The starting design was a 75-residue helical minibinder, modelled against an HTH domain-containing protein from an unclassified Aquirufa, possibly just one domain of it.

Target sequence: MYTTQPSTPVLSVSDLALGIKCKSKRARVDTLLQFLMQHKGSFVSKRRMSALLSVTDRSLYRYLGELKTLVPIESKSGMYGLANVA

Starting design: MSRREEAEEFAEYMVRELRRYLAGFERYERRWRRIFIRNFDALIRYFRELRRRGLSDEDIVMMVANEAYRLKARQ

This is the structural model for those sequences.
Amino acid sequence: MYTTQPSTPVLSVSDLALGIKCKSKRARVDTLLQFLMQHKGSFVSKRRMSALLSVTDRSLYRYLGELKTLVPIESKSGMYGLANVA
Amino acid sequence: MSRREEAEEFAEYMVRELRRYLAGFERYERRWRRIFIRNFDALIRYFRELRRRGLSDEDIVMMVANEAYRLKARQ
């Protein structure tokens, strides 16, 4: 486990398992992609993504920028998700 | 059918499915086609394994696409 759970859990058990697999800086983009794919159909917060990867919001924006070159990402009020077909 | 033709057929299937699931995916198709073709042997093996486990077509496609990106990132 990379982090101790806060008083209000940001990450589920499955999120924590995914974050544990992220062993390096280079794995952060593919880990984030997997996270968004696992939450397909939902928006997820920056806080959840930052916690998943153990990174700052500034670093998270870089990884999201890279993801946007690979898959369609939607954003709404600081939340992010894959752009699903309705 | 040659291995190249199999890889191209697989890549086309994957891109077509991703287009069904992700709005606006068409602008990424060329890049993903290359990734799927380049990593065909590993990806088709993984695809078949997930199918044996009984996962839905959508889940398989999403998981194989993620694995494809993972393999590309190691190159």

The binder's first loop lay along the target's C-terminal stretch, with L22 against target P72 and L82, and A23 hydrogen bonded, backbone to backbone, with target A83. From helix 2, Y28, R31 and W32 hydrogen bonded to the backbone of target K68 to V71. Helix 3 set E58, M62, N66, Y69 and R70 against the target surface running from V29 to K40. All structures and outcomes here were computed, and none was checked by experiment.

## Mutant 1

L22W+Y28E+N66L was predicted to be strongly deleterious, leaving the start as the working design. No reliable binding mode emerged. Tryptophan may have crowded target P72 and L82, glutamate removed the ring lying across target T69 to P72, and leucine could not keep the asparagine's hydrogen bonds to target Q34. Their separate effects could not be told apart.

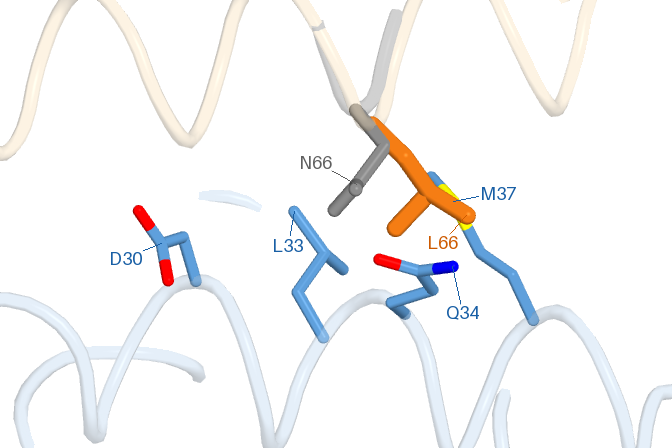
N66L laid onto the earlier pose near target D30, L33, Q34 and M37, with the old side chain gray, the new one orange and target residues blue. Each close-up shows one of several predicted models, with close polar atoms joined by dashes; a bond that most other predictions lack is treated as absent in the text.

## Mutant 2

R19Y+L22R+Y28F came out behind in the prediction, and its placement was uncertain. Binder R19 had only grazed target V85. The other mutations looked riskier: arginine put a charge on a nonpolar contact, and phenylalanine lacked the hydroxyl with which Y28 could bond to the backbone of target K68 and V71.

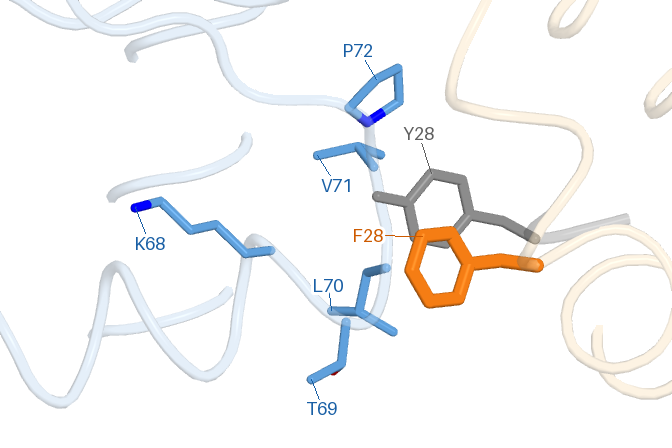
Y28F overlaid on the earlier pose, with target K68 to P72.

## Mutant 3

R20Y+L22F+F25L was far inferior by the score. The model could not settle on a complex. Binder R20 had only brushed target V85, and F25 target L70 and P72, so L22 was the only substantial contact altered. A rigid ring may have suited that spot poorly, though light contact did not prove the others dispensable.

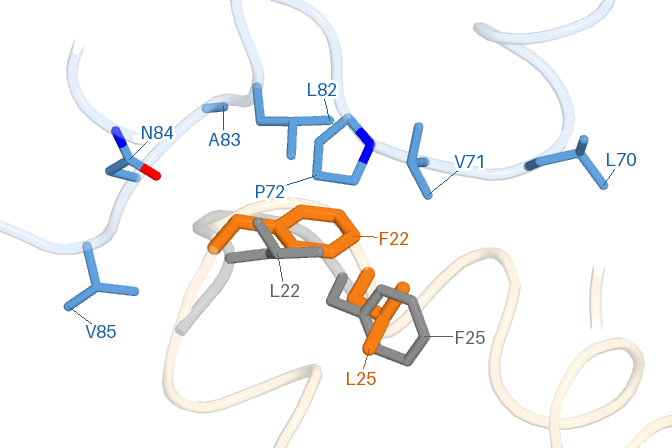
L22F and F25L on the earlier pose, beside target L70 to P72 and L82 to V85.

## Mutant 4

For L22F+W32Y+N66F the predicted effect was strongly negative, with no dependable docking. Binder W32 had hydrogen bonded to the backbone of target L70, and tyrosine would place its donor differently from an indole NH. The phenylalanines also added bulk against target P72 and Q34, so several explanations were open.

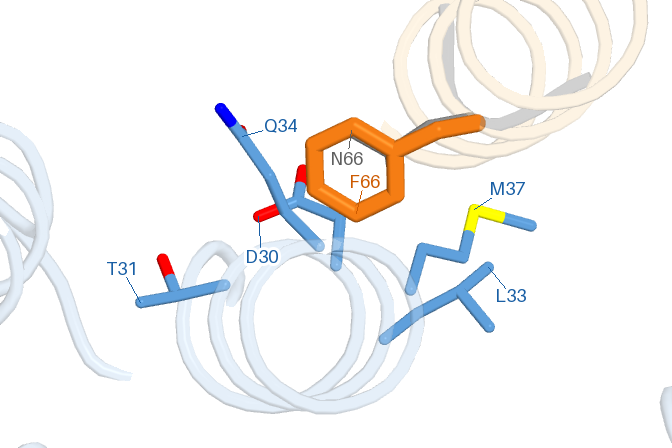
N66F superimposed on the earlier pose, near target D30, L33, Q34 and M37.

## Mutant 5

R20I+L22Y+Y69V fell far behind in the prediction and could not be placed with confidence. Binder Y69 had covered target V29, D30, L33 and L70 and hydrogen bonded to target E66. Valine is probably too short to span that patch. Position 22 again carried a ring, while R20 had little contact to lose.

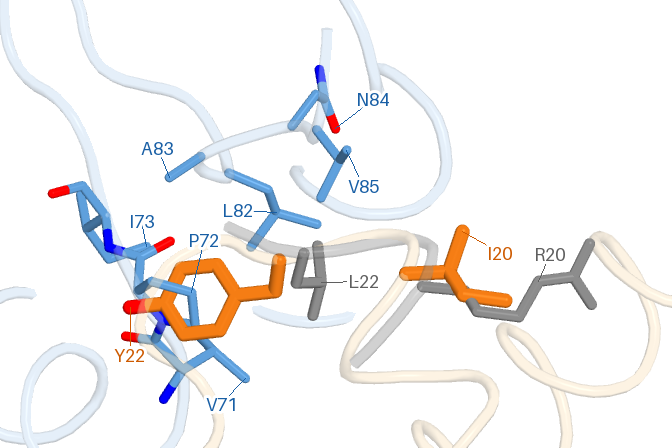
L22Y and R20I on the earlier pose, with target P72, L82 and V85 among the residues drawn.

## Mutant 6

D59R was predicted to be beneficial and became the working design. In helix 3, the aspartate had made no consistent contact with the target, and the arginine just reached target Q38. So faint a touch hardly explained the gain. Reversing the charge beside binder E58 may have helped, perhaps by easing repulsion between neighboring acids.

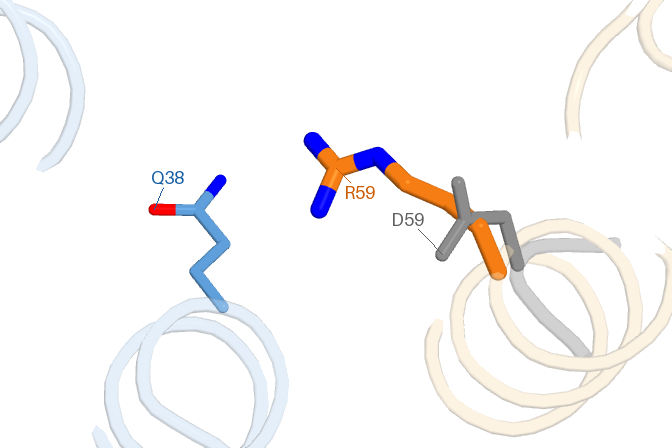
D59R beside target Q38.

## Mutant 7

N66T+Y69I+R70N was inferior by the score, although helix 3 stayed docked. At binder position 66, threonine met target D30 and Q34 but lost M37. I69 kept target D30 and L70 but lost V29, and N70 still lay against D30. Shorter side chains seemed to cover less of the hydrophobic surface, and beta-branched residues also tend to suit helices poorly.

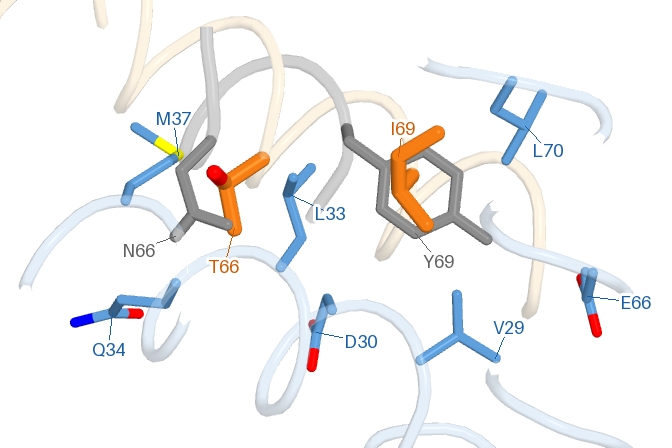
Y69I and N66T facing target V29, D30, L33, Q34, M37 and L70.

## Mutant 8

L22F+R31T+R70N was predicted to be highly deleterious, and no trustworthy arrangement was found. Besides putting a ring in the loop, it shortened the binder arginines that had rested on target L70 (R31) and D30 (R70). Losing their reach or their charge could have contributed.

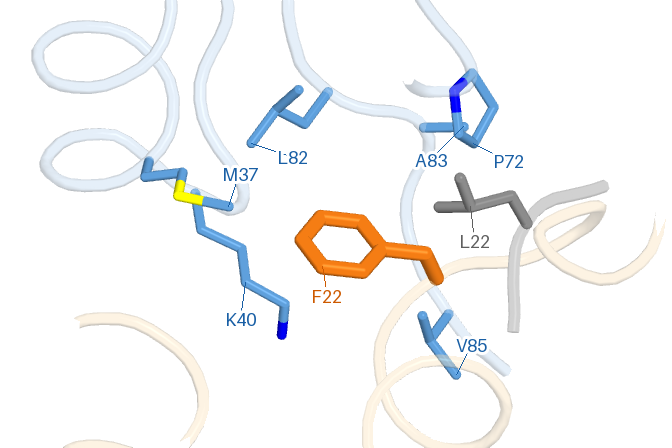
L22F with target M37, K40, P72, L82, A83 and V85.

## Mutant 9

The predicted effect of A23S+F25I+E58Y was large and negative. The binder's position became uncertain. Tyrosine could not reproduce the salt bridge from E58 to target K40, serine added polarity where A23 had nestled against target A83 and V85, and isoleucine replaced the ring at the start of helix 2. None was isolated here.

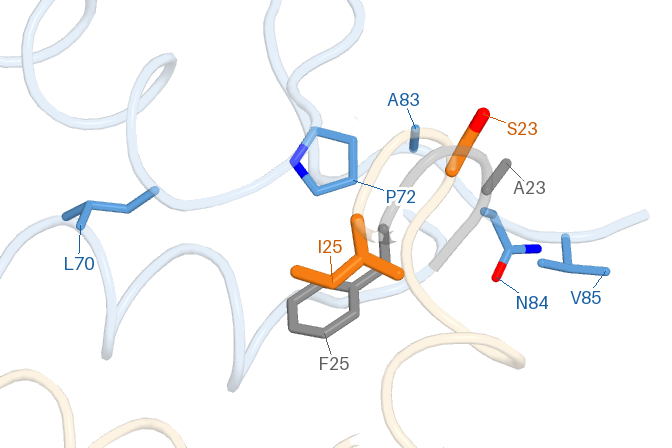
A23S and F25I laid onto the earlier pose, near target L70, P72 and A83 to V85.

## Mutant 10

R31Y came out behind in the prediction. The tyrosine leaned on target L70 as the arginine had, and binder N66 regained a hydrogen bond to the backbone of target Q34 seen in the starting model. The contacts therefore did not account for the decline. Arginine's charge or flexibility may have mattered.

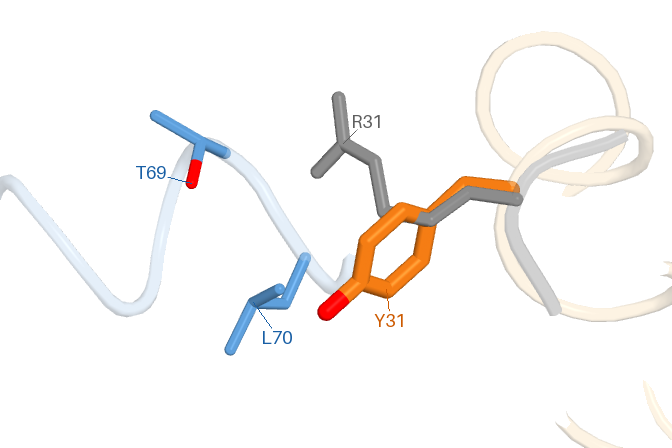
R31Y next to target T69 and L70.

## Mutant 11

A23L was markedly inferior by the score, with no convincing complex. This single mutation replaced the methyl group lying against target A83 and V85. A backbone hydrogen bond, like that from A23 to target A83, holds two chains close together, so there was probably too little room for leucine.

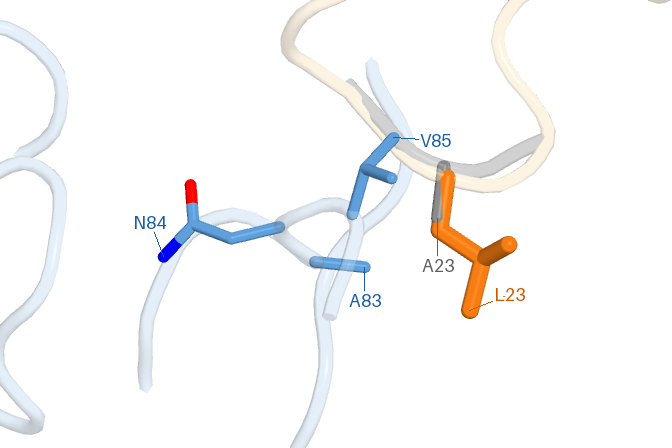
A23L alongside target A83, N84 and V85.

## Mutant 12

F25L was predicted to be severely deleterious. It was enough on its own to leave the binding mode unresolved, although the phenylalanine had only skimmed target L70 and P72. The ring may instead have braced the binder's loop and helix 2. This also meant that mutant 3 could not be blamed simply on L22F.

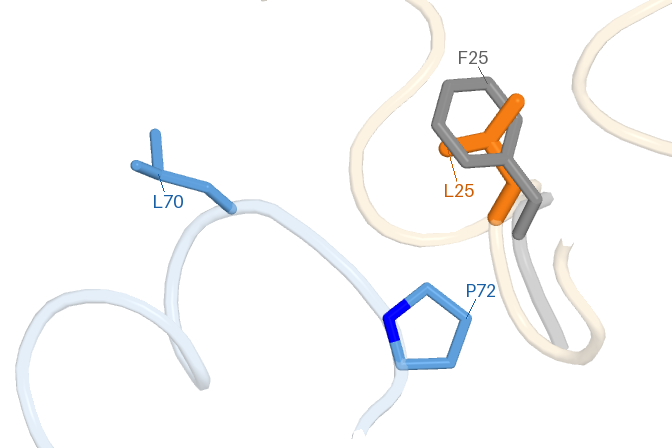
F25L overlaid on the earlier pose, with target L70 and P72.

## Mutant 13

R70N landed far behind in the prediction and gave no secure placement. The binder's arginine had lain against target D30, where a long, positive side chain complements the acid and a short, neutral amide offers less. Yet mutant 7 had stayed docked with the same mutation, so the size of the penalty apparently depended on its neighbors.

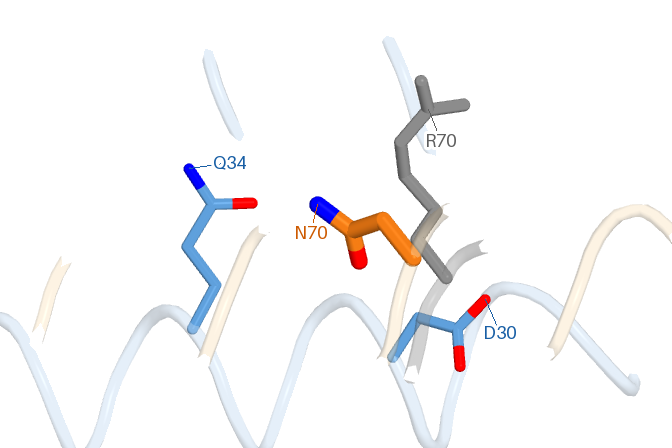
R70N near target D30 and Q34.

## Mutant 14

F25L+E58S+A65P had a strongly negative predicted effect, again without a credible complex. F25L had already done as much alone, so little could be learned about the others. In principle, serine gave up the salt bridge to target K40, and proline could have kinked helix 3 where A65 grazed target M37.

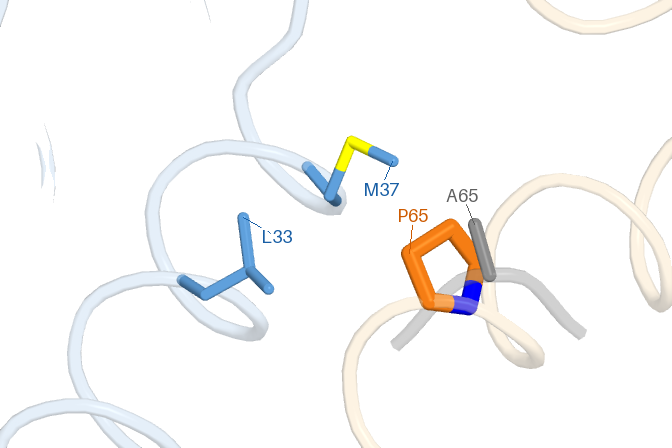
A65P with target L33 and M37.

## Mutant 15

M1P+L22I+N66L was far superior by the score and replaced the working design, retaining D59R. Binder position 1 stayed clear of the target, and I22 kept the contacts with target P72 and L82. L66 held on to target Q34 and M37 and added L33. Elsewhere, binder W32 and K72 now pressed on target L70, and binder Y69 on target L67.

A plausible reading was that leucine matched the nonpolar L33 and M37 better than asparagine and helped the helices seat. N66L was never tested alone, however, and it had also been in mutant 1, where its companions may have masked any benefit.

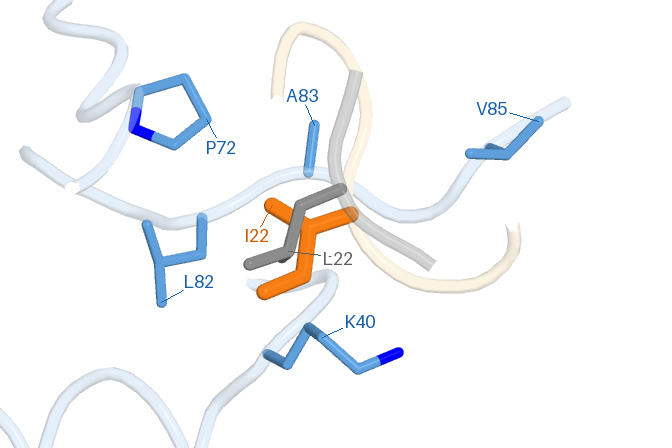
L22I among target K40, P72, L82, A83 and V85.

## Mutant 16

M63Q+A65L+R74A came out ahead in the prediction and was carried forward. Binder position 63 had no lasting target contact before or after, L65 lost the light touch on target M37, and A74 grazed target R26 as the arginine had. Binder Y28 gained packing against target K68, while binder R31 lost its packing on target L70, and binder Y69 on target L67. These shifts offered no clear explanation. Removing a positive charge near target R26 may have helped, as may better packing within the binder.

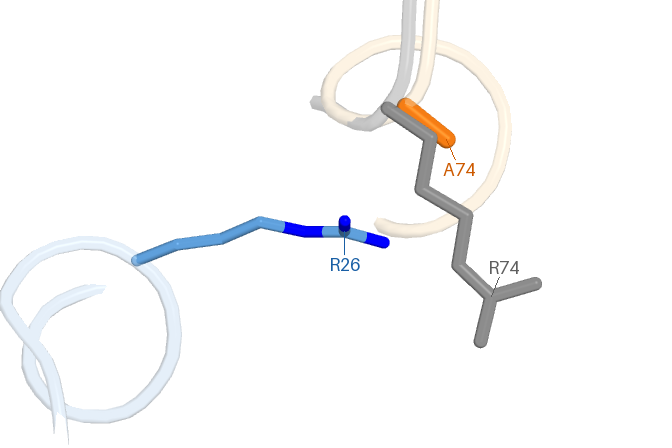
R74A beside target R26.

## What the target wants

Mutant 16 was the best design overall, far superior to the start by the score and with a confidently predicted interface. It carried M1P+L22I+D59R+M63Q+A65L+N66L+R74A.

Final design: PSRREEAEEFAEYMVRELRRYIAGFERYERRWRRIFIRNFDALIRYFRELRRRGLSDERIVMQVLLEAYRLKAAQ

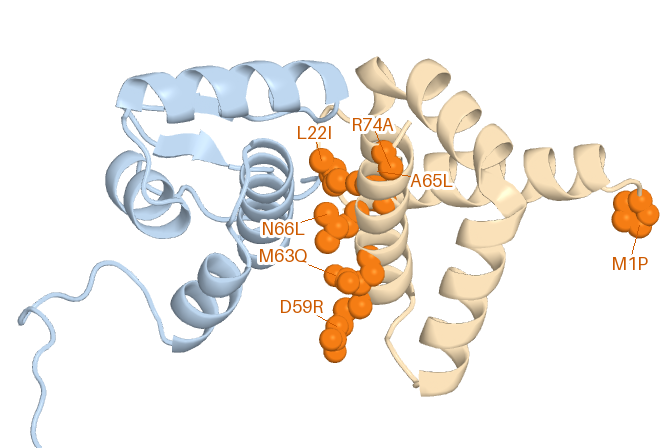
The final complex, with the target pale blue, the binder pale orange and side chains that differ from the start as orange spheres.

The predictions favored a hydrophobic center on helix 3, with binder M62, L66 and Y69 covering target L33, M37 and L70. Complementary charges flanked it: binder E58 formed a salt bridge with target K40, and binder R70 formed one with target D30 while hydrogen bonding to Q34. Arginine was also preferred to aspartate at binder position 59.

The target's backbone from K68 to V71 was served by side-chain donors on binder Y28, R31 and W32, with the aromatic rings adding packing. In the binder's loop, the predictions favored a small residue at 23, close against target A83, and a medium aliphatic one at 22, against target P72. Every mutant with a ring or a charge at 22 fared worse, though always with other mutations present.

The clearest things to avoid, each predicted to be deleterious alone, were A23L, F25L, R31Y and R70N. Mutants that shortened binder Y69 or removed the acid at E58 also fell behind, but only combinations were tested. F25 deserved particular care, since it scarcely met the target and yet the predicted complex depended on it.